Side-chain substitutions in a minibinder against a DUF2846 protein

The target is a DUF2846 domain-containing protein: MKSWFKLVAGAAVAVLLAGCAGPKFDALHGKMPPIAQGNGRIYFYQPQPTNLAAAQQKLRVNNEVVGRNKPGSFFFVDRPAGSYVVTNLYWTGDGVSFMLDPGQTRYVRVMAEVYGATGAVGKLSMQLVDPAEVAENEMRGLRYWGAATPERMPGY

The starting minibinder is: QSPLTPAQRADLYDEFQQLFDSFKEHGLPIDEEDLVNIIAYMVNGKVPRDQLADIYRAAYEYWRKQQ

Here is the predicted structure of the unmutated complex.
């Protein structure tokens, strides 16, 4: 029944599932990695129910893929101060632009449009959210997931 | 109507595959007309629907074999 191959596969699946179920934003508040000097931070978060049927689409910063959206998740990237454009598909003309100052944190809310049988579920809307308290309140129960290069979180 | 670049086609192929995964995961029917409508909306009508249907079919045949 329990072959070496099945045990190895089972352990790998358990590790992957634990890694995919990242910590909640609330659990990390005040414990986030520090922002390196000269950098700012860009959060991406999707405050929609985890059971929403939405595609996990690429999120891009200046056309570099930095991660994917998922209902109920958040992640962040650190970048040098400068000008940034966040997009899903760069060539469609959709997206949000902003300046990122040293030590600044910016928050991009990502929402999948959901309509009944019309099939509008795949389009992402993106909005820069200010002030930070609004975004952080929306992120409280969201789980860390989706970064192309995940950060090592305290206790995870 | 400009033809898609290879990179644009690959982007749409990948988006269709992600929709298939998401719809299967949530028990929703995978239907060509519905999913083409979603991608057509996502690209703001910039891609002719017959090209989207061609990409859907290629993506679905590959995806189906992986299930």
């Amino acid at each position: 029944m329990k072959s070496w191959f099945k045990l190895v596969a089972g352990a790998a699946v358990a590790v992957l599932l634990a890694g995919c179920a990242g910590p909640k934003f609330d659990a990390l508040h005040g414990k986030m990695p520090p922002i390196a000097q000269g950098n700012g931070r860009i959060y991406f978060y999707q405050p929609q129910p985890t059971n929403l049927a939405a595609a996990q689409q690429k999120l891009r910063v200046n056309n570099e893929v930095v991660g994917r959206n998922k209902p109920g998740s958040f992640f962040f990237v650190d970048r040098p101060a400068g000008s940034y454009v966040v997009t899903n598909l760069y060539w469609t003309g959709d997206g949000v632009s902003f300046m990122l100052d040293p030590g600044q944190t910016r928050y991009v809310r990502v929402m999948a449009e959901v309509y009944g049988a019309t099939g509008a579920v795949g389009k992402l809307s993106m909005q820069l959210v200010d002030p930070a308290e609004v975004a952080e309140n929306e992120m409280r129960g969201l789980r860390y997931w989706g970064a192309a290069t995940p950060e090592r979180m305290p206790g995870y | 109507q400009s033809p898609l670049t290879p990179a644009q086609r690959a982007d749409l192929y990948d988006e269709f595959q992600q929709l298939f995964d998401s719809f299967k995961e949530h028990g929703l029917p995978i239907d060509e007309e519905d999913l083409v409508n979603i991608i057509a909306y996502m690209v703001n009508g910039k891609v002719p629907r017959d090209q989207l249907a061609d990409i859907y079919r290629a993506a679905y045949e590959y995806w189906r074999k992986q299930q």

All structures and changes in binding described here are predictions, and none has been measured.

The first candidate makes two substitutions, D to V at position 11 and L to V at position 12. In the binder's first helix, D11 forms a salt bridge with target R60, touches L89 and hydrogen bonds to W91, while binder L12 rests against that same tryptophan. The candidate is predicted to bind worse than the start, which remains the parent sequence. It cannot be placed reliably on the target, but valine cannot form the salt bridge, and its branching near the backbone may suit the helix poorly.

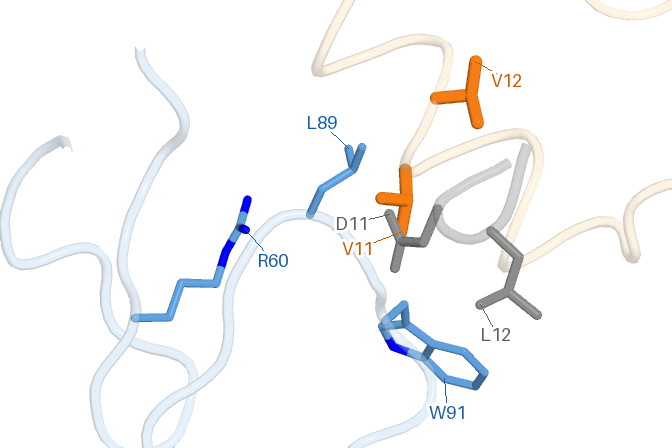
D to V at position 11 and L to V at position 12, with old side chains gray, new ones orange, and target R60, L89 and W91 blue. Throughout, dashed lines are the polar contacts of just the one model drawn; a bond that most other predictions lack is treated as absent in the text.

Next come Q to F at position 8 and D to G at position 14. Binder Q8 lies against target W91, and D14 pairs with the target's positively charged K58 and R68. This candidate is also predicted to bind worse. Its placement is uncertain, though glycine plausibly costs both charge pairing and helix stability.

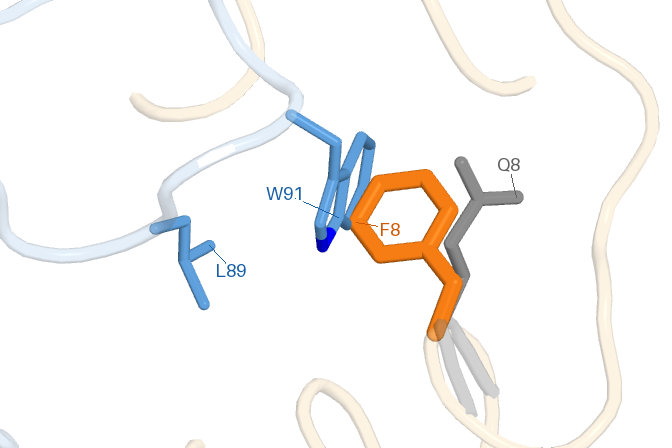
Q to F at position 8, overlaid on the parent's pose beside target L89 and W91.

In the second helix, D to E at position 34 accompanies M to T at position 42. Binder D34 has no lasting contact, whereas M42 leans on target Q57, L89 and K123. The result is predicted to bind far better and becomes the parent sequence. E34 only grazes target Y115, and T42 sits lightly among target residues including N88, G122 and K123. Elsewhere, binder E15 gains a hydrogen bond to target N88, and binder N44 gains one to the backbone of target T92. The smaller threonine may let its neighbours settle closer, although this pair alone cannot assign the credit.

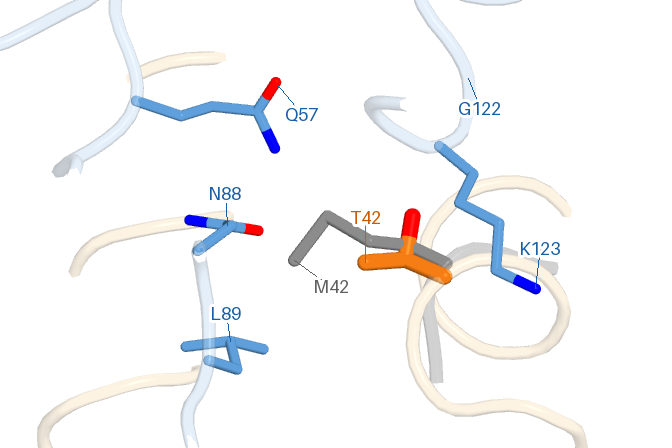
M to T at position 42, with target Q57, N88, L89, G122 and K123.

The next candidate combines Q to H at position 8 with N to G at position 37, where the old residues touch target W91 and Y115 respectively. It is predicted to bind worse. H8 keeps its contact and adds a hydrogen bond to target Y90, but G37 hardly reaches Y115. Lost packing or a more flexible second helix may outweigh the new bond.

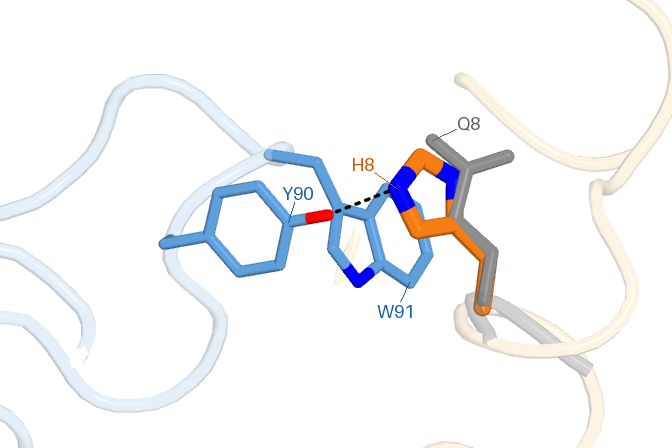
Q to H at position 8, with target Y90 and W91.

E to I at position 15 replaces a glutamate that hydrogen bonds to target Q57 and N88 and lies against L89. Predicted to bind better, this candidate becomes the parent sequence. I15 gives up those bonds but fits against Q57 and L89, while binder T42 gains contact with target G122 and a hydrogen bond to the K123 backbone. Burying a charge is costly, so a nonpolar side chain probably suits this spot beside a leucine.

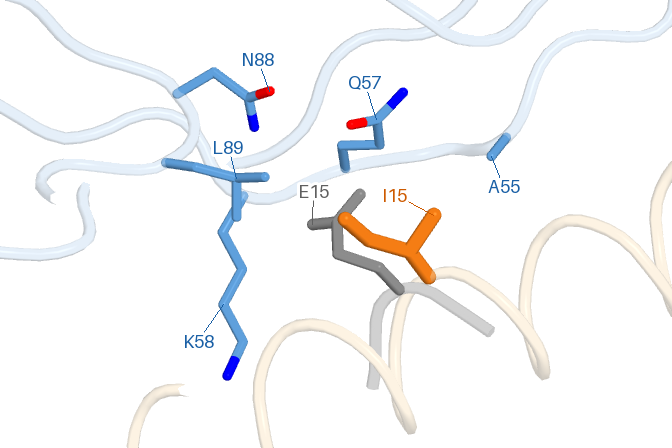
E to I at position 15, with target Q57, N88 and L89.

S to Y at position 22 comes with Y to I at position 41. Binder S22 hydrogen bonds to the backbone of target A54, and Y41 bonds to target E113 while touching Y115 and K123. The pair is predicted to bind far worse. Both bonds disappear: Y22 reaches target A53, A120 and the T118 backbone, and I41 retains only Y115. Contacts shift along the first helix, suggesting that the bulky tyrosine displaces the binder.

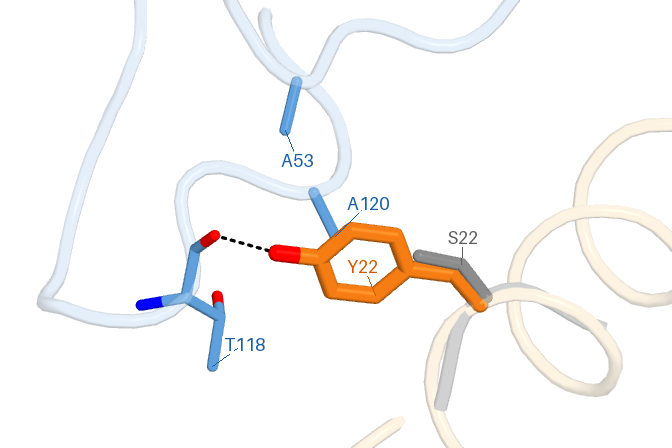
S to Y at position 22, with the parent overlaid on the new pose near target A53, T118 and A120.

Y to S at position 41, made alone, removes the ring that meets target E113, Y115 and K123. This candidate is predicted to bind about as well as the parent sequence, which is kept. S41 only brushes E113 and K123, while binder L19 and F23 pick up target V121. The tyrosine seems dispensable, perhaps because packing elsewhere compensates.

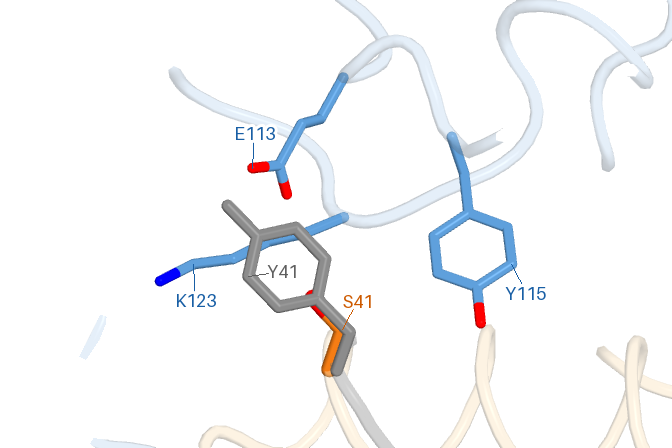
Y to S at position 41, with target E113, Y115 and K123.

Another candidate carries D to W at position 14 and I to M at position 38. Binder D14 forms a salt bridge with target R68, and I38 skims target Y115 and A120 through G122. It is predicted to bind far worse, and no dependable arrangement emerges. Trading a charge pair for a large ring is a possible cause, but the methionine may contribute.

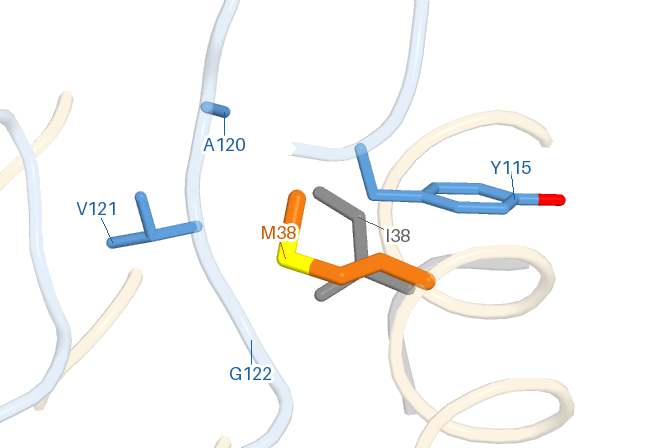
I to M at position 38, overlaid on the parent's pose near target Y115, A120, V121 and G122.

Q to D at position 8 and I to W at position 38 alter the contact with target W91 and the light touch on the loop around target V121. Together they give a design predicted to bind worse. W38 lies against target Y115 and V121, and D8 hydrogen bonds to W91 as binder D11 loses its own bond there. These contacts do not clearly explain the decline.

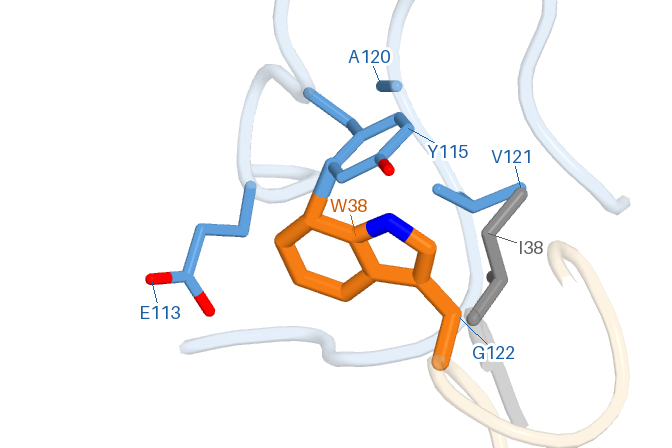
I to W at position 38, with target Y115, A120 and V121.

Q to S at position 18 is paired with S to I at position 22. Binder Q18 touches target A55 and Q56, and S22 bonds to the backbone of target A54. This combination is predicted to bind better and is carried forward as the parent sequence. S18 hydrogen bonds to the Q56 backbone, while I22 covers target A53, A54 and Q56. The two may be complementary, with serine supplying a backbone bond and isoleucine a nonpolar surface for the alanine-rich loop.

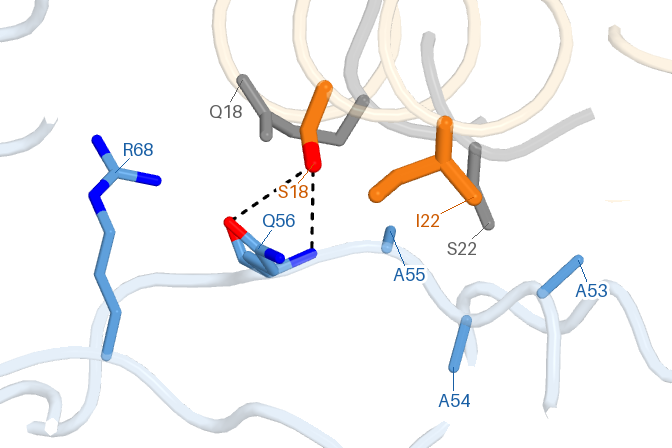
Q to S at position 18 and S to I at position 22, with target A53 through Q56.

T to M at position 42 restores the starting residue in place of a threonine that sits against target G122 and K123 and bonds to the K123 backbone. The reversal is predicted to bind worse. Methionine touches the same residues but loses the hydrogen bond. As a lone substitution, it shows that threonine is favored here, probably for its hydroxyl and compact size.

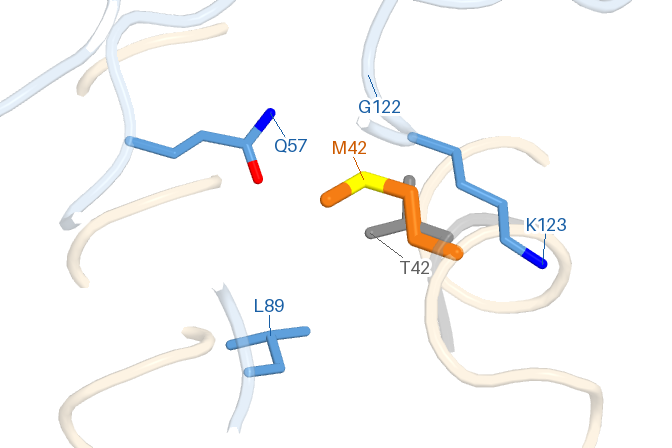
T to M at position 42, with target Q57, L89, G122 and K123.

The next pair is I to L at position 22 and Y to M at position 62. Binder I22 covers target A53, A54 and Q56, while Y62, in the third helix, has no persistent target contact. The candidate is predicted to bind far worse. L22 misses Q56, binder H26 loses its bond to the backbone of target N51, and M62 stays off the interface. Leucine may fit the loop poorly, or removing the tyrosine may disturb the binder's fold.

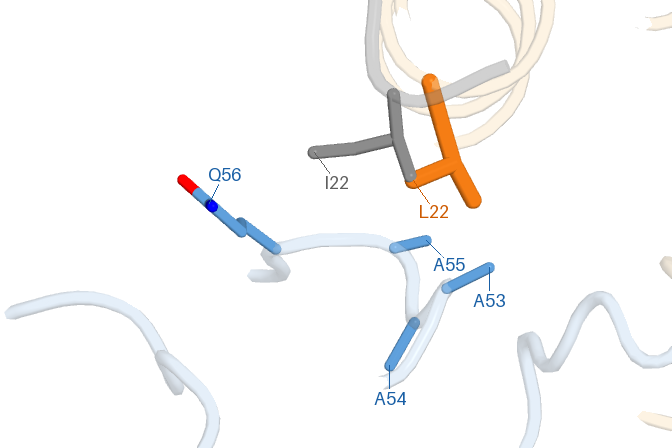
I to L at position 22, with target A53 through Q56.

V to M at position 47 changes a loop residue resting on target W91, and Q to M at position 66 changes a third-helix residue outside the interface. This design is predicted to bind worse. M47 still meets W91 and M66 finds no partner, so the contacts leave the result unexplained.

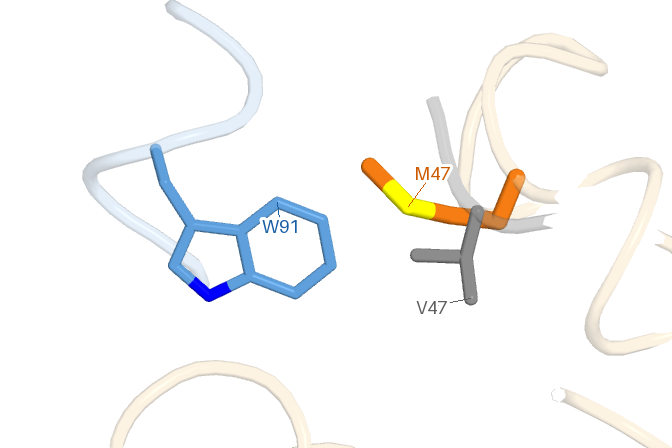
V to M at position 47, with target W91.

L to F at position 12 enlarges another side chain lying against target W91. With this change alone, the binder is predicted to bind far worse. F12 still touches the tryptophan, but binder I15 loses target L89, and binder Y41 and N44 lose interactions with target K123. The larger ring probably wedges the surfaces apart.

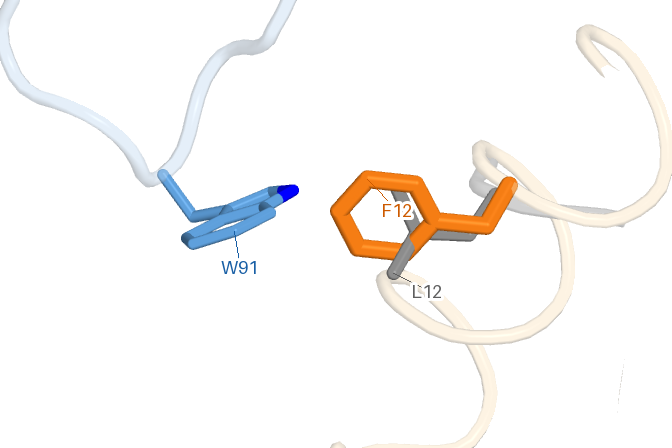
L to F at position 12, with target W91.

L to F at position 19 joins Y to Q at position 41. Binder L19 touches target A55, and Y41 bonds to target E113 and leans on K123. Predicted binding is essentially unchanged, so the parent sequence stays. F19 extends to target V121 and G122, while Q41 trades the tyrosine's contacts for target Y115. Gains and losses may roughly cancel.

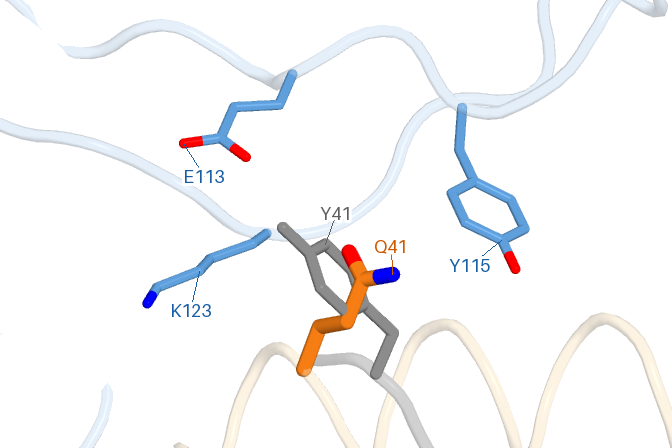
Y to Q at position 41, with target E113, Y115 and K123.

I to L at position 15 and K to R at position 46 both preserve chemical character. Binder I15 fits against target Q57 and L89, and K46 against target T92. The candidate is predicted to bind worse. R46 adds a hydrogen bond to the T92 backbone, but L15 no longer reaches L89, suggesting that shape matters at position 15.

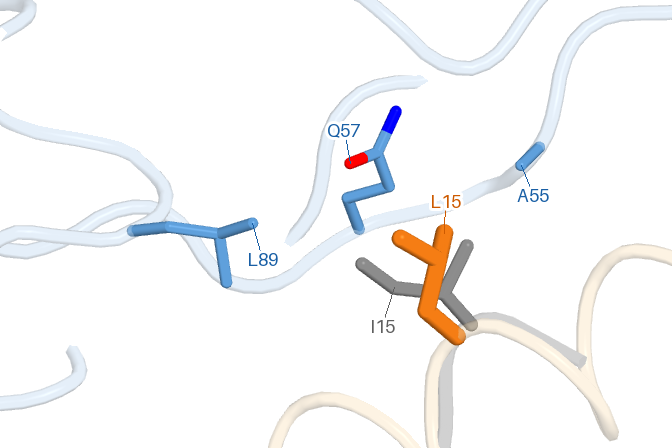
I to L at position 15, with target A55, Q57 and L89.

D to E at position 11 comes with Q to V at position 17. Binder D11 pairs with target R60 and touches L89, while Q17 has no regular partner on the target. This candidate is predicted to bind far worse. The contacts do not show why, since E11 keeps both interactions and V17 adds none. A strained salt bridge or valine's weak preference for helices could be responsible.

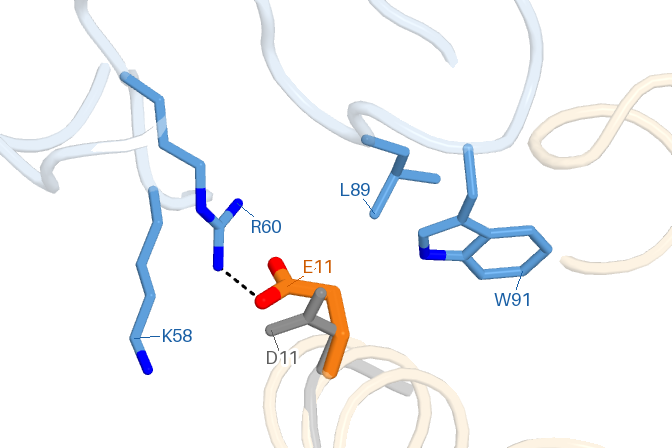
D to E at position 11, with target K58, R60, L89 and W91.

L to F at position 12 is then combined with I to A at position 15. The leucine contacts target W91, and the isoleucine target Q57 and L89. The result is predicted to bind far worse. F12 stays on W91, but A15 loses touch with the target. Shrinking a neighbour apparently does not offset the phenylalanine, which is already unfavorable alone.

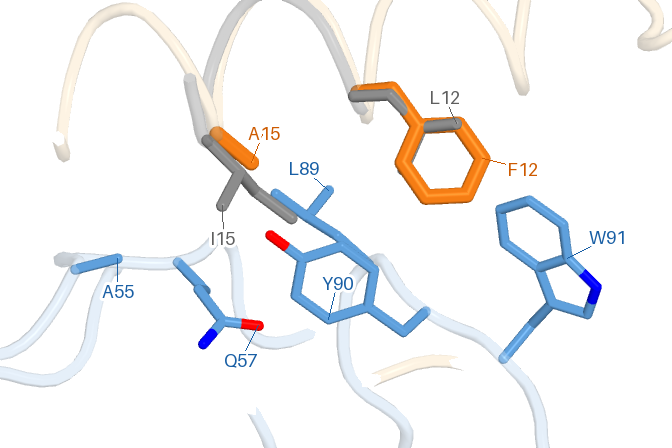
L to F at position 12 and I to A at position 15, with target Q57, L89 and W91.

The best design carries E to I at position 15, Q to S at position 18, S to I at position 22, D to E at position 34 and M to T at position 42. Its interface is modelled with confidence, and it is predicted to bind far better than the start.

Its sequence is: QSPLTPAQRADLYDIFQSLFDIFKEHGLPIDEEELVNIIAYTVNGKVPRDQLADIYRAAYEYWRKQQ

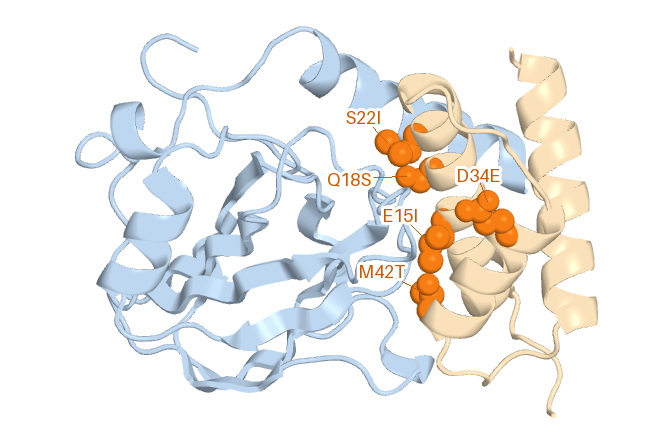
The final complex, with the target pale blue, the binder pale orange and side chains that differ from the start as orange spheres.

Against this target, the predictions favor closely fitting nonpolar side chains of moderate size: leucine at binder position 12 against target W91, isoleucine at 15 against Q57 and L89, and isoleucine at 22 on the alanine-rich loop. They also favor small hydroxyl side chains where the target's backbone is within reach, with threonine at 42 bonding to K123 and serine at 18 to Q56, though the gain at 18 and 22 is seen only as a pair. The aspartates at 11 and 14, facing target R60 and R68, appear worth keeping, although neither is changed alone. Position 41 tolerates smaller polar residues.

The predictions disfavor phenylalanine at 12, glutamate at 15 and methionine at 42. With less certainty, they also argue against large rings at 22 or 38 and glycine within the helices.